The target is a lipocalin-like domain-containing protein from Flavobacteriaceae.

Target sequence: MTHKLLYCLFCVLLVSCGSEDPETMIPYLEGYWEIKEVTLDDGSVKEFRVNTTIDYIEVTDREGFRKKLQPNLDGSFRTSNLVEYFKITVSEDSLQMHYATPYDEWTETVIHAEDSLIQVLNHDGKMYTYKKFRTFSSMQEKP

Starting minibinder sequence: MSFEEALERLKELVRRRPVLPEFDSDPDLVRLVEDLLERAKAAGDEDGIRAVFRRLRRLGRGVSPELLAIVQ

Modelled complex:
Amino acid sequence: MTHKLLYCLFCVLLVSCGSEDPETMIPYLEGYWEIKEVTLDDGSVKEFRVNTTIDYIEVTDREGFRKKLQPNLDGSFRTSNLVEYFKITVSEDSLQMHYATPYDEWTETVIHAEDSLIQVLNHDGKMYTYKKFRTFSSMQEKP
Amino acid sequence: MSFEEALERLKELVRRRPVLPEFDSDPDLVRLVEDLLERAKAAGDEDGIRAVFRRLRRLGRGVSPELLAIVQ
Repeated sequence: MTHKLLYCLFCVLLVSCGSEDPETMIPYLEGYWEIKEVTLDDGSVKEFRVNTTIDYIEVTDREGFRKKLQPNLDGSFRTSNLVEYFKITVSEDSLQMHYATPYDEWTETVIHAEDSLIQVLNHDGKMYTYKKFRTFSSMQEKP
Repeated sequence: MSFEEALERLKELVRRRPVLPEFDSDPDLVRLVEDLLERAKAAGDEDGIRAVFRRLRRLGRGVSPELLAIVQ
């Protein structure tokens, strides 16, 4: 009897974790990011250990952009003229990034953001976990 | 093969593939996408270009600079 009550109380306490104030996540979004893993809609996980393309994100207030960069061996980046501009909306329980390019529009939801890791749920239900891409000291120039 | 038949082929290849950061690890997929983009650009078919990019986004967040050069 008492074990079942304690077990139920323990489960209730565990449910309270994982929710962040969406507005506090905004300062963590900018920087250089590479994919660490993707969680598929069936719960399976694909890990990525080597990436040939990374994301660079800048944020100013509630707007910003993302660019795809390909690092060269000499520390420079190769990129295109495409810039994925976004606007940020904050609701009580979510932080959304509304992207637009000349060819497409989509929304991604930020699930978690901290100094070295962000998690983003894309429009088709896949969750992307990004880790901070650490550049060489000679790669301090912004693209 | 017609543009619409090729686009349906792309949709099927995308459906069967795991999530990738880039699509360029599969030469057959790359060739199909380049053909679709070149044909859509030559025809001035902006909706066709958008349809291709929408399907590529399912594979990951990557549209490589090489693909963008085709339509710029």

All structures and effects on binding described here are computed estimates, and none has been tested experimentally.

Within the binder, changing Val19 to Ile, Phe53 to Pro, Arg54 to His and Arg57 to Ile decreases predicted affinity for the target. Neither the start nor this variant docks convincingly, so contacts cannot explain the drop. Position 19 lies in a loop and the others in helix 3, which a proline could disrupt. The start remains the incumbent.

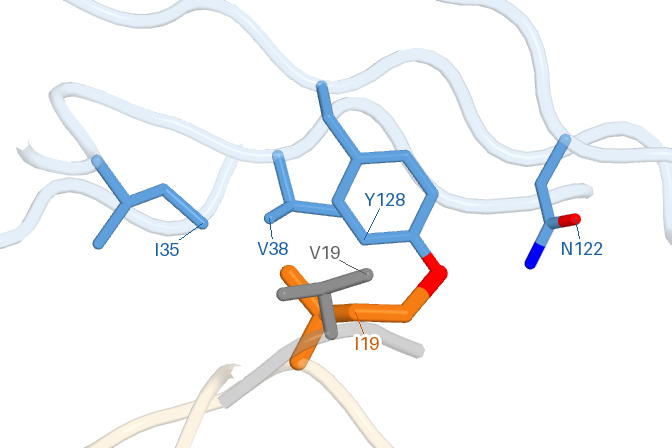
Val19 to Ile near target Ile35, Val38, Asn122 and Tyr128, with the old binder laid onto the new pose, the old side chain gray, the new one orange and target residues blue. Dashes in these pictures mark polar contacts in a single prediction; the text goes by what most predictions agree on, which may be fewer bonds.

It seems that Leu68 to Tyr, placed in helix 4 of the incumbent, is favorable to predicted binding. The binder now adopts a definite pose, with the tyrosine resting against target Leu82 and hydrogen-bonding to target Glu84. A ring tipped with a hydroxyl may suit these neighboring hydrophobic and acidic residues. This variant becomes the incumbent.

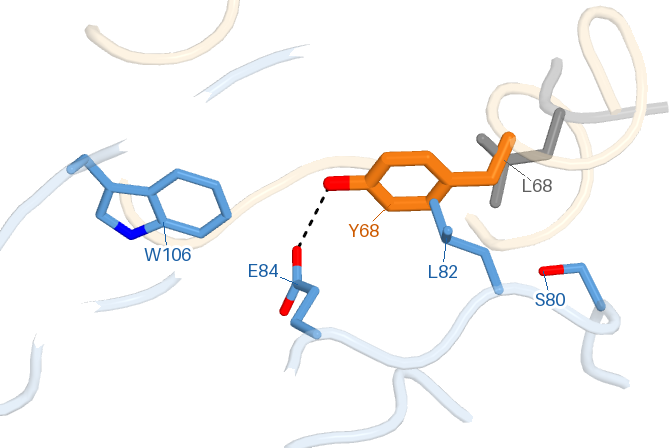
Leu68 to Tyr, with target Ser80, Leu82, Glu84 and Trp106.

With Arg17 to Tyr and Gln72 to Arg in place, the binder is expected to bind less well. Both are loop positions, and neither residue at 17 holds a lasting contact. Gln72 grazes target Asn81, Leu82 and Tyr103, whereas the arginine brushes only Asn81. The binder's Tyr68 also loses its hydrogen bond to target Glu84, which may contribute. Neither substitution is kept.

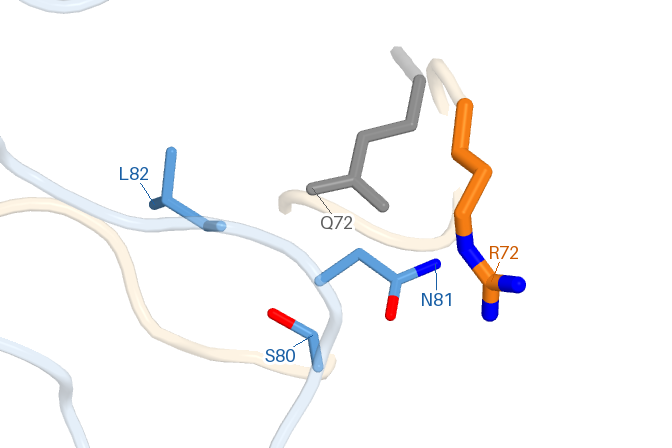
Gln72 to Arg, with target Ser80, Asn81 and Leu82.

Changing Pro65 to Gln in helix 4 increases the binder's predicted affinity. The proline lies against target Lys68, Gln70, Thr79 and Ser80. Glutamine packs against target Lys67, Leu69 and Thr79, and hydrogen-bonds to Ser80 and to the backbone of Ser80 and Leu82. Its own backbone also bonds with that of target Lys68. Unlike proline, glutamine can donate hydrogen bonds from both side chain and backbone, which probably explains the gain. It is carried forward.

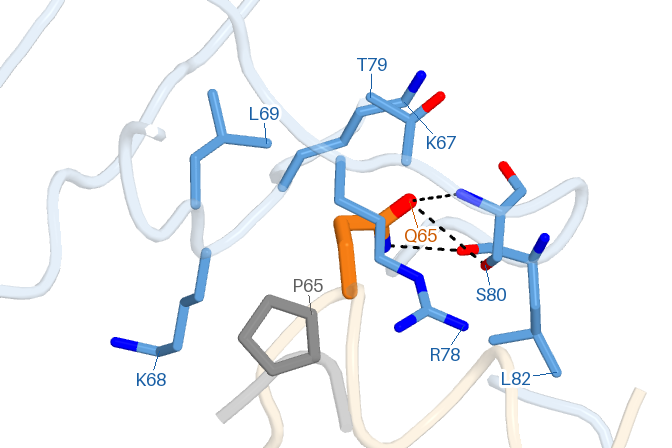
Pro65 to Gln, with target Lys67, Lys68, Leu69, Arg78, Thr79, Ser80 and Leu82.

Arg50 to Phe, in helix 3, appears strongly unfavorable to predicted binding. The arginine packs against target Tyr103 and hydrogen-bonds to the backbone of Pro102, while the variant has no reliable pose. A rigid ring with no polar group may be a poor replacement for a flexible side chain beside this target loop. Arg50 stays.

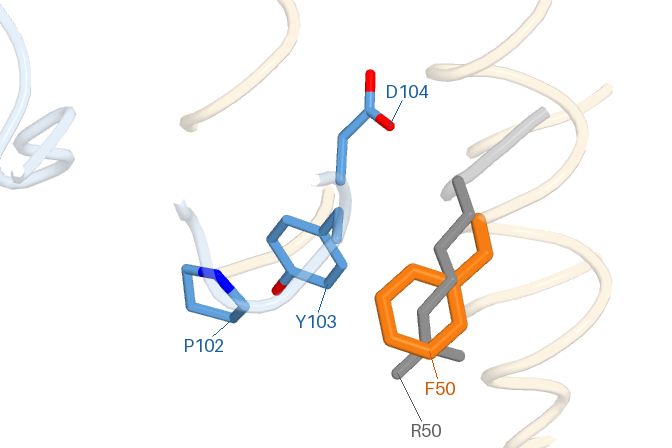
Arg50 to Phe, with target Pro102, Tyr103 and Asp104.

With Ser64 to Met in helix 4, the modeled binder binds much more weakly. Serine only skims target Lys68 and Gln70, and methionine finds no stable partner. Next door, the binder's Gln65 loses its backbone bond to target Lys68 and its packing against Leu69 and Thr79. The longer side chain probably displaces this end of the helix, so even a residue with little contact can matter. The incumbent is retained.

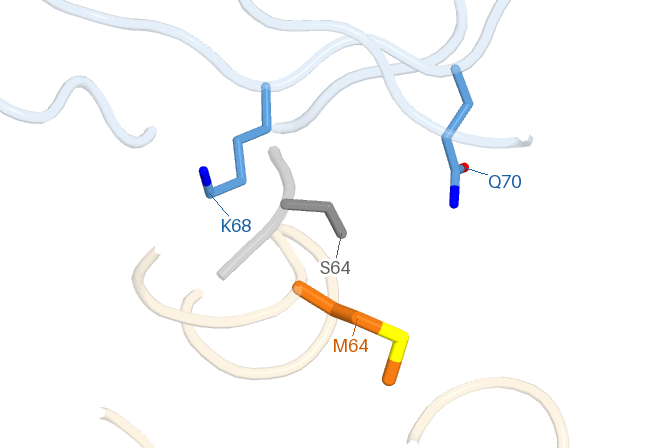
Ser64 to Met, with target Lys68 and Gln70.

The loop substitution Glu22 to Asn leaves predicted affinity about the same. Neither side chain engages the target consistently. Elsewhere, the binder's Asp24 gains packing and a hydrogen bond with target Thr52, and its Arg54 forms a salt bridge with target Asp104, without a clear net benefit. The variant is not adopted.

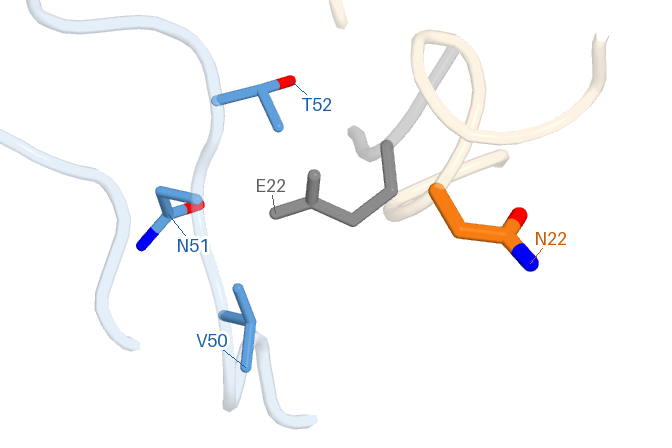
Glu22 to Asn, with target Val50, Asn51 and Thr52.

Combining Glu22 to Asn with Arg61 to Pro, Glu66 to Pro and Ala69 to Gly seems favorable to predicted binding. Asn22 now hydrogen-bonds to target Asn51, Thr52 and Thr53, including the backbone of the threonines. In the loop before helix 4, Pro61 keeps the arginine's backbone bond to target Lys68 and adds packing against Glu108 and Tyr128. Within that helix, Pro66 leans on target Lys68 where the glutamate met Gln70 and Arg78, and position 69 remains peripheral. The binder's Gln65 trades packing on target Leu69 and Thr79 for Val83.

Since Asn22 alone made little difference, the other substitutions may bring it within reach of its partners, although none can be credited individually. All four enter the incumbent.

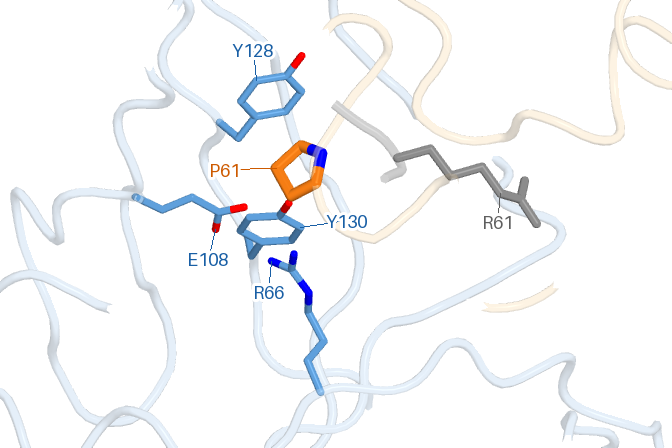
Arg61 to Pro, with target Arg66, Glu108, Tyr128 and Tyr130, the old binder laid onto the new pose.

With Tyr68 to Leu and Gly69 to Trp in helix 4, the binder is predicted to bind better. The restored leucine still packs against target Leu82 and Thr101 but gives up the tyrosine's contacts with Glu84. Tryptophan, like glycine, only brushes Leu82. The binder's Phe53 gains packing against target Asp104, while its Val71 loses a backbone bond to target Tyr103. These contacts do not readily explain the gain, though replacing glycine may steady the helix. Both substitutions are kept, so the tyrosine that helped earlier is dispensable in this setting.

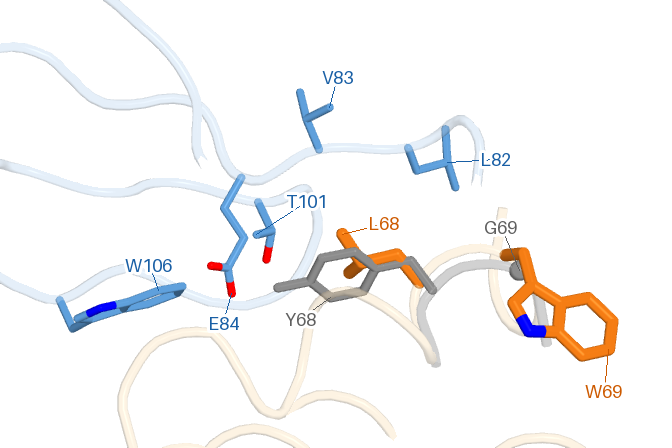
Tyr68 to Leu and Gly69 to Trp, with target Leu82, Val83, Glu84, Thr101 and Trp106.

Within helix 4, changing Pro66 to Asp sharply decreases predicted affinity. The aspartate replaces packing against target Lys68 with a salt bridge to it, which looks attractive locally. However, the binder's Asn22 loses its contacts with target Asn51 and its bond to the Thr52 backbone. Proline may help set an orientation that lets both parts of the binder engage at once. Pro66 stays.

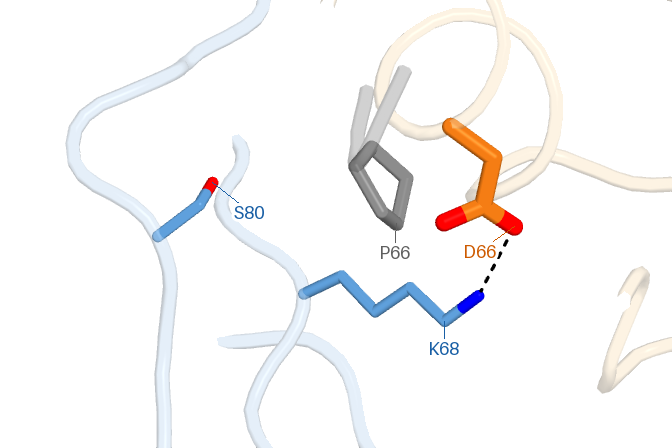
Pro66 to Asp, with target Lys68 and Ser80.

It seems that Pro18 to Phe, Ile49 to Val, Arg50 to Met and Arg54 to Lys are together highly unfavorable to predicted binding. In the incumbent, the loop residue Pro18 bonds through its backbone to target Lys126. On helix 3, Ile49 and Arg50 press against target Tyr103, and Arg54 grazes Asp104. The variant has no dependable pose, so the cause cannot be located, although disturbed packing around Tyr103 is a candidate. The set is discarded.

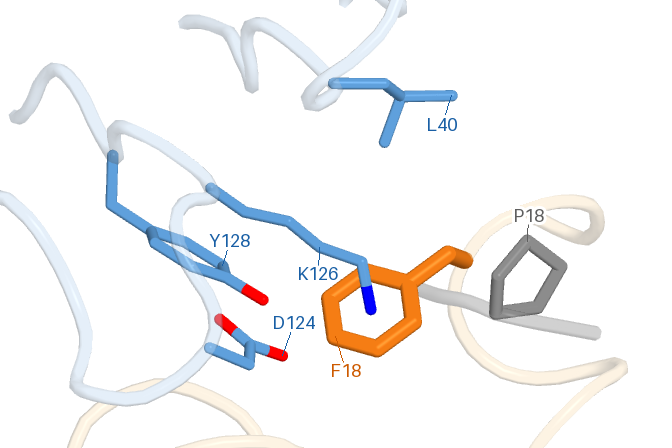
Pro18 to Phe, with target Leu40, Asp124, Lys126 and Tyr128, the variant laid onto the earlier design's pose.

With Asn22 to Ser in place, the binder is expected to bind far more weakly. Of the asparagine's hydrogen-bond partners, target Asn51, Thr52 and Thr53, serine keeps only Thr52. Nearby, the binder's Pro21 loses its packing against target Ile35, and its Asp24 no longer bonds to Thr52. Serine is probably too short to replace an amide that donates and accepts bonds along this target loop. Asn22 is retained.

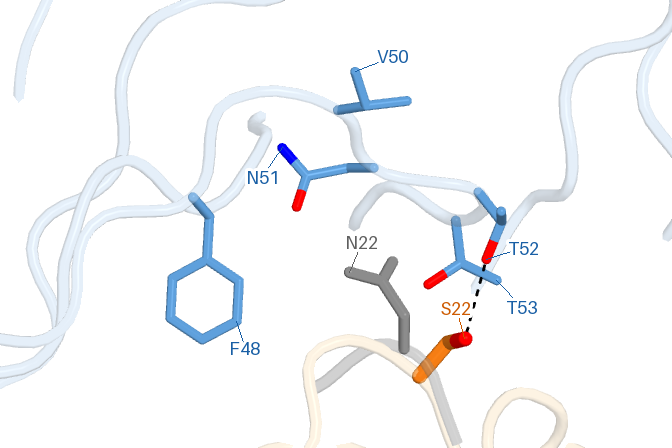
Asn22 to Ser, with target Phe48, Val50, Asn51, Thr52 and Thr53.

The loop change Pro61 to Asp greatly lowers the binder's predicted affinity. Aspartate gains a salt bridge to target Arg66 and hydrogen bonds to Tyr128 and Tyr130, but puts a negative charge beside Glu108, against which proline packed. The pose shifts, and the binder's Pro21, Asn22 and Asp24 all lose contacts. Charge repulsion and a looser backbone may outweigh the new bonds. The incumbent stands.

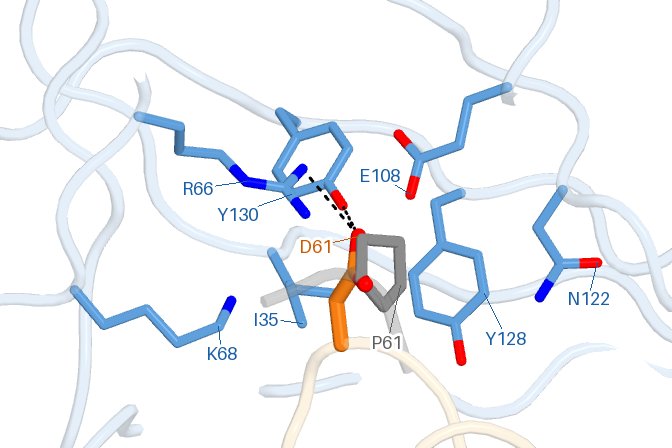
Pro61 to Asp, with target Ile35, Arg66, Lys68, Glu108, Asn122, Tyr128 and Tyr130.

Placed in helix 3 of the incumbent, Ile49 to Val and Arg54 to His appear very unfavorable to predicted binding. Ile49 packs against target Tyr103 and Arg54 lightly meets Asp104, but the variant cannot be placed with confidence. Valine may be too short to reach the tyrosine, or the arginine's charge may matter near the aspartate. These positions always change together, so their effects cannot be separated. Neither substitution is kept.

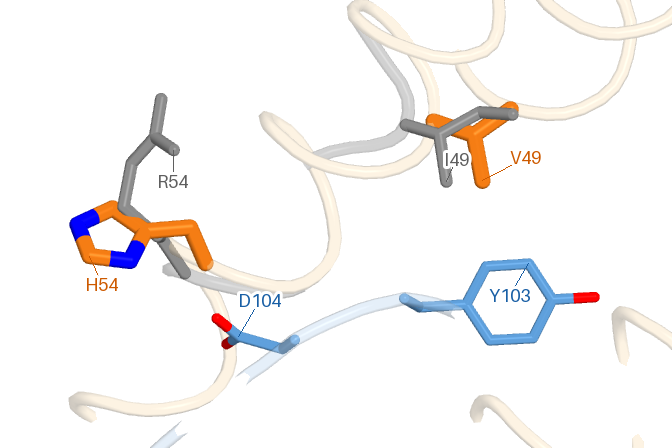
Ile49 to Val and Arg54 to His, with target Tyr103 and Asp104.

With Arg57 to Thr, Arg58 to Asn, Pro61 to Arg and Val71 to Leu, the modeled binder binds far less well. In the incumbent, Arg57 on helix 3 forms a salt bridge with target Asp104, packs against Trp106 and His123, and hydrogen-bonds to Asn122 and His123. Arg58 bonds through its backbone to target Lys126, Pro61 rests on target Glu108 and Tyr128, and Val71 on helix 4 meets target Tyr103. No convincing pose survives. Losing Arg57 is a likely contributor, since Arg61 was tolerated in earlier designs. The variant is set aside.

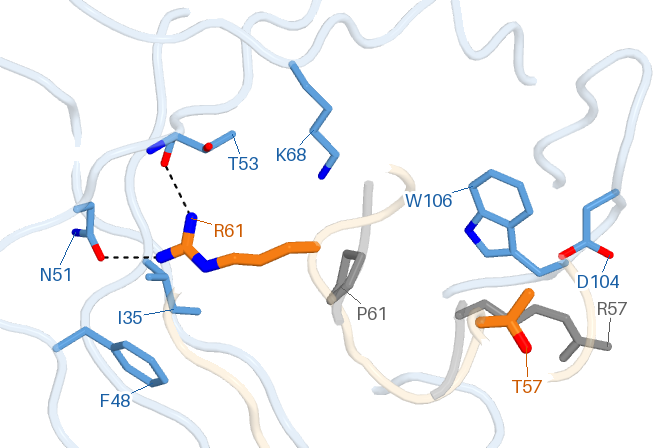
Pro61 to Arg and Arg57 to Thr, with target Ile35, Phe48, Asn51, Thr53, Lys68, Asp104 and Trp106.

Changing Arg57 to Phe and Arg58 to Ile in helix 3 causes a large fall in predicted affinity. Again the docking becomes uncertain. Isoleucine would remove the like-charge pairing of Arg58 with target Lys126, but phenylalanine cannot reproduce the salt bridge from Arg57 to target Asp104. That site probably needs charge as well as bulk, though position 57 is never changed alone. Both arginines stay.

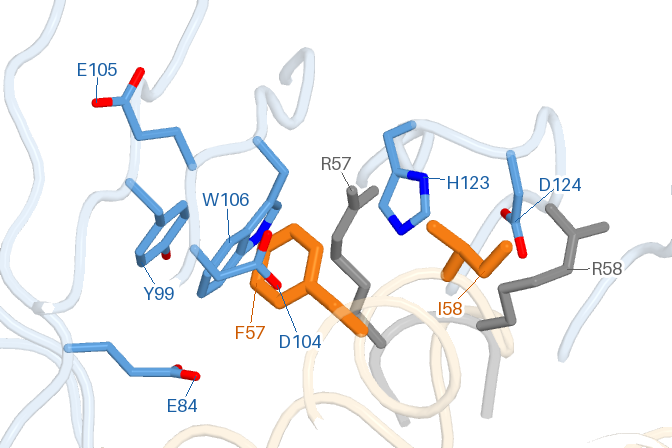
Arg57 to Phe and Arg58 to Ile, with target Glu84, Tyr99, Asp104, Glu105, Trp106, His123 and Asp124, the variant laid onto the earlier design's pose.

Pro66 to Trp, in helix 4, seems strongly unfavorable to predicted binding. The large ring finds no lasting contact where proline packed against target Lys68. As with aspartate here, the binder's Asn22 lets go of target Asn51, and its Pro21 also leaves target Ile35. Similar losses from such different side chains suggest that proline's shape helps align the interface. Pro66 is kept.

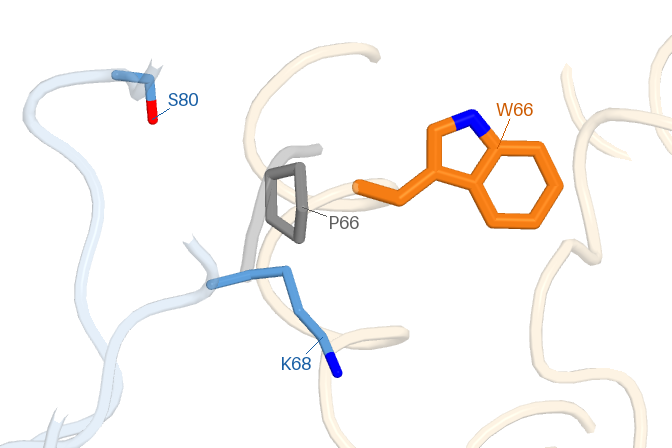
Pro66 to Trp, with target Lys68 and Ser80.

The best design overall is the variant that introduced Tyr68 to Leu and Gly69 to Trp. It differs from the start by Glu22 to Asn, Arg61 to Pro, Pro65 to Gln, Glu66 to Pro and Ala69 to Trp. It is predicted to bind far better than the start, through a confidently modeled interface.

Final sequence: MSFEEALERLKELVRRRPVLPNFDSDPDLVRLVEDLLERAKAAGDEDGIRAVFRRLRRLGPGVSQPLLWIVQ

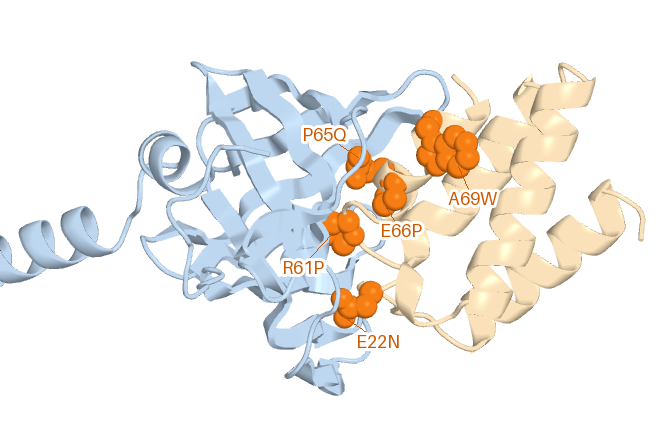
The whole final complex, with the target pale blue, the binder pale orange and side chains that differ from the start as orange spheres.

The predictions favor a binder that holds several patches of this target at once. In the binder's loop, nonpolar Val19 and Pro21 cover target Ile35, Val38 and Phe48, while the amide of Asn22, supported by Asp24, bonds along target Asn51 to Thr53. On helix 3, Ile49, Arg50 and Phe53 join Val71 from helix 4 in packing around target Tyr103, and the long, positive Arg57 pairs with target Asp104 beside Trp106 and His123. Around the start of helix 4, the models prefer prolines at 61 and 66, a small residue at 64, and a glutamine at 65 that bonds to the target's backbone. Position 68 supplies hydrophobic packing against target Leu82 and Thr101.

The predictions disfavor shortening Asn22, adding bulk at 64 or 66, placing phenylalanine at 50, and combined changes that disturb helix 3 where it meets target Tyr103 and Asp104. They also disfavor aspartate at 61 or 66, where a new salt bridge comes at the cost of contacts across the interface.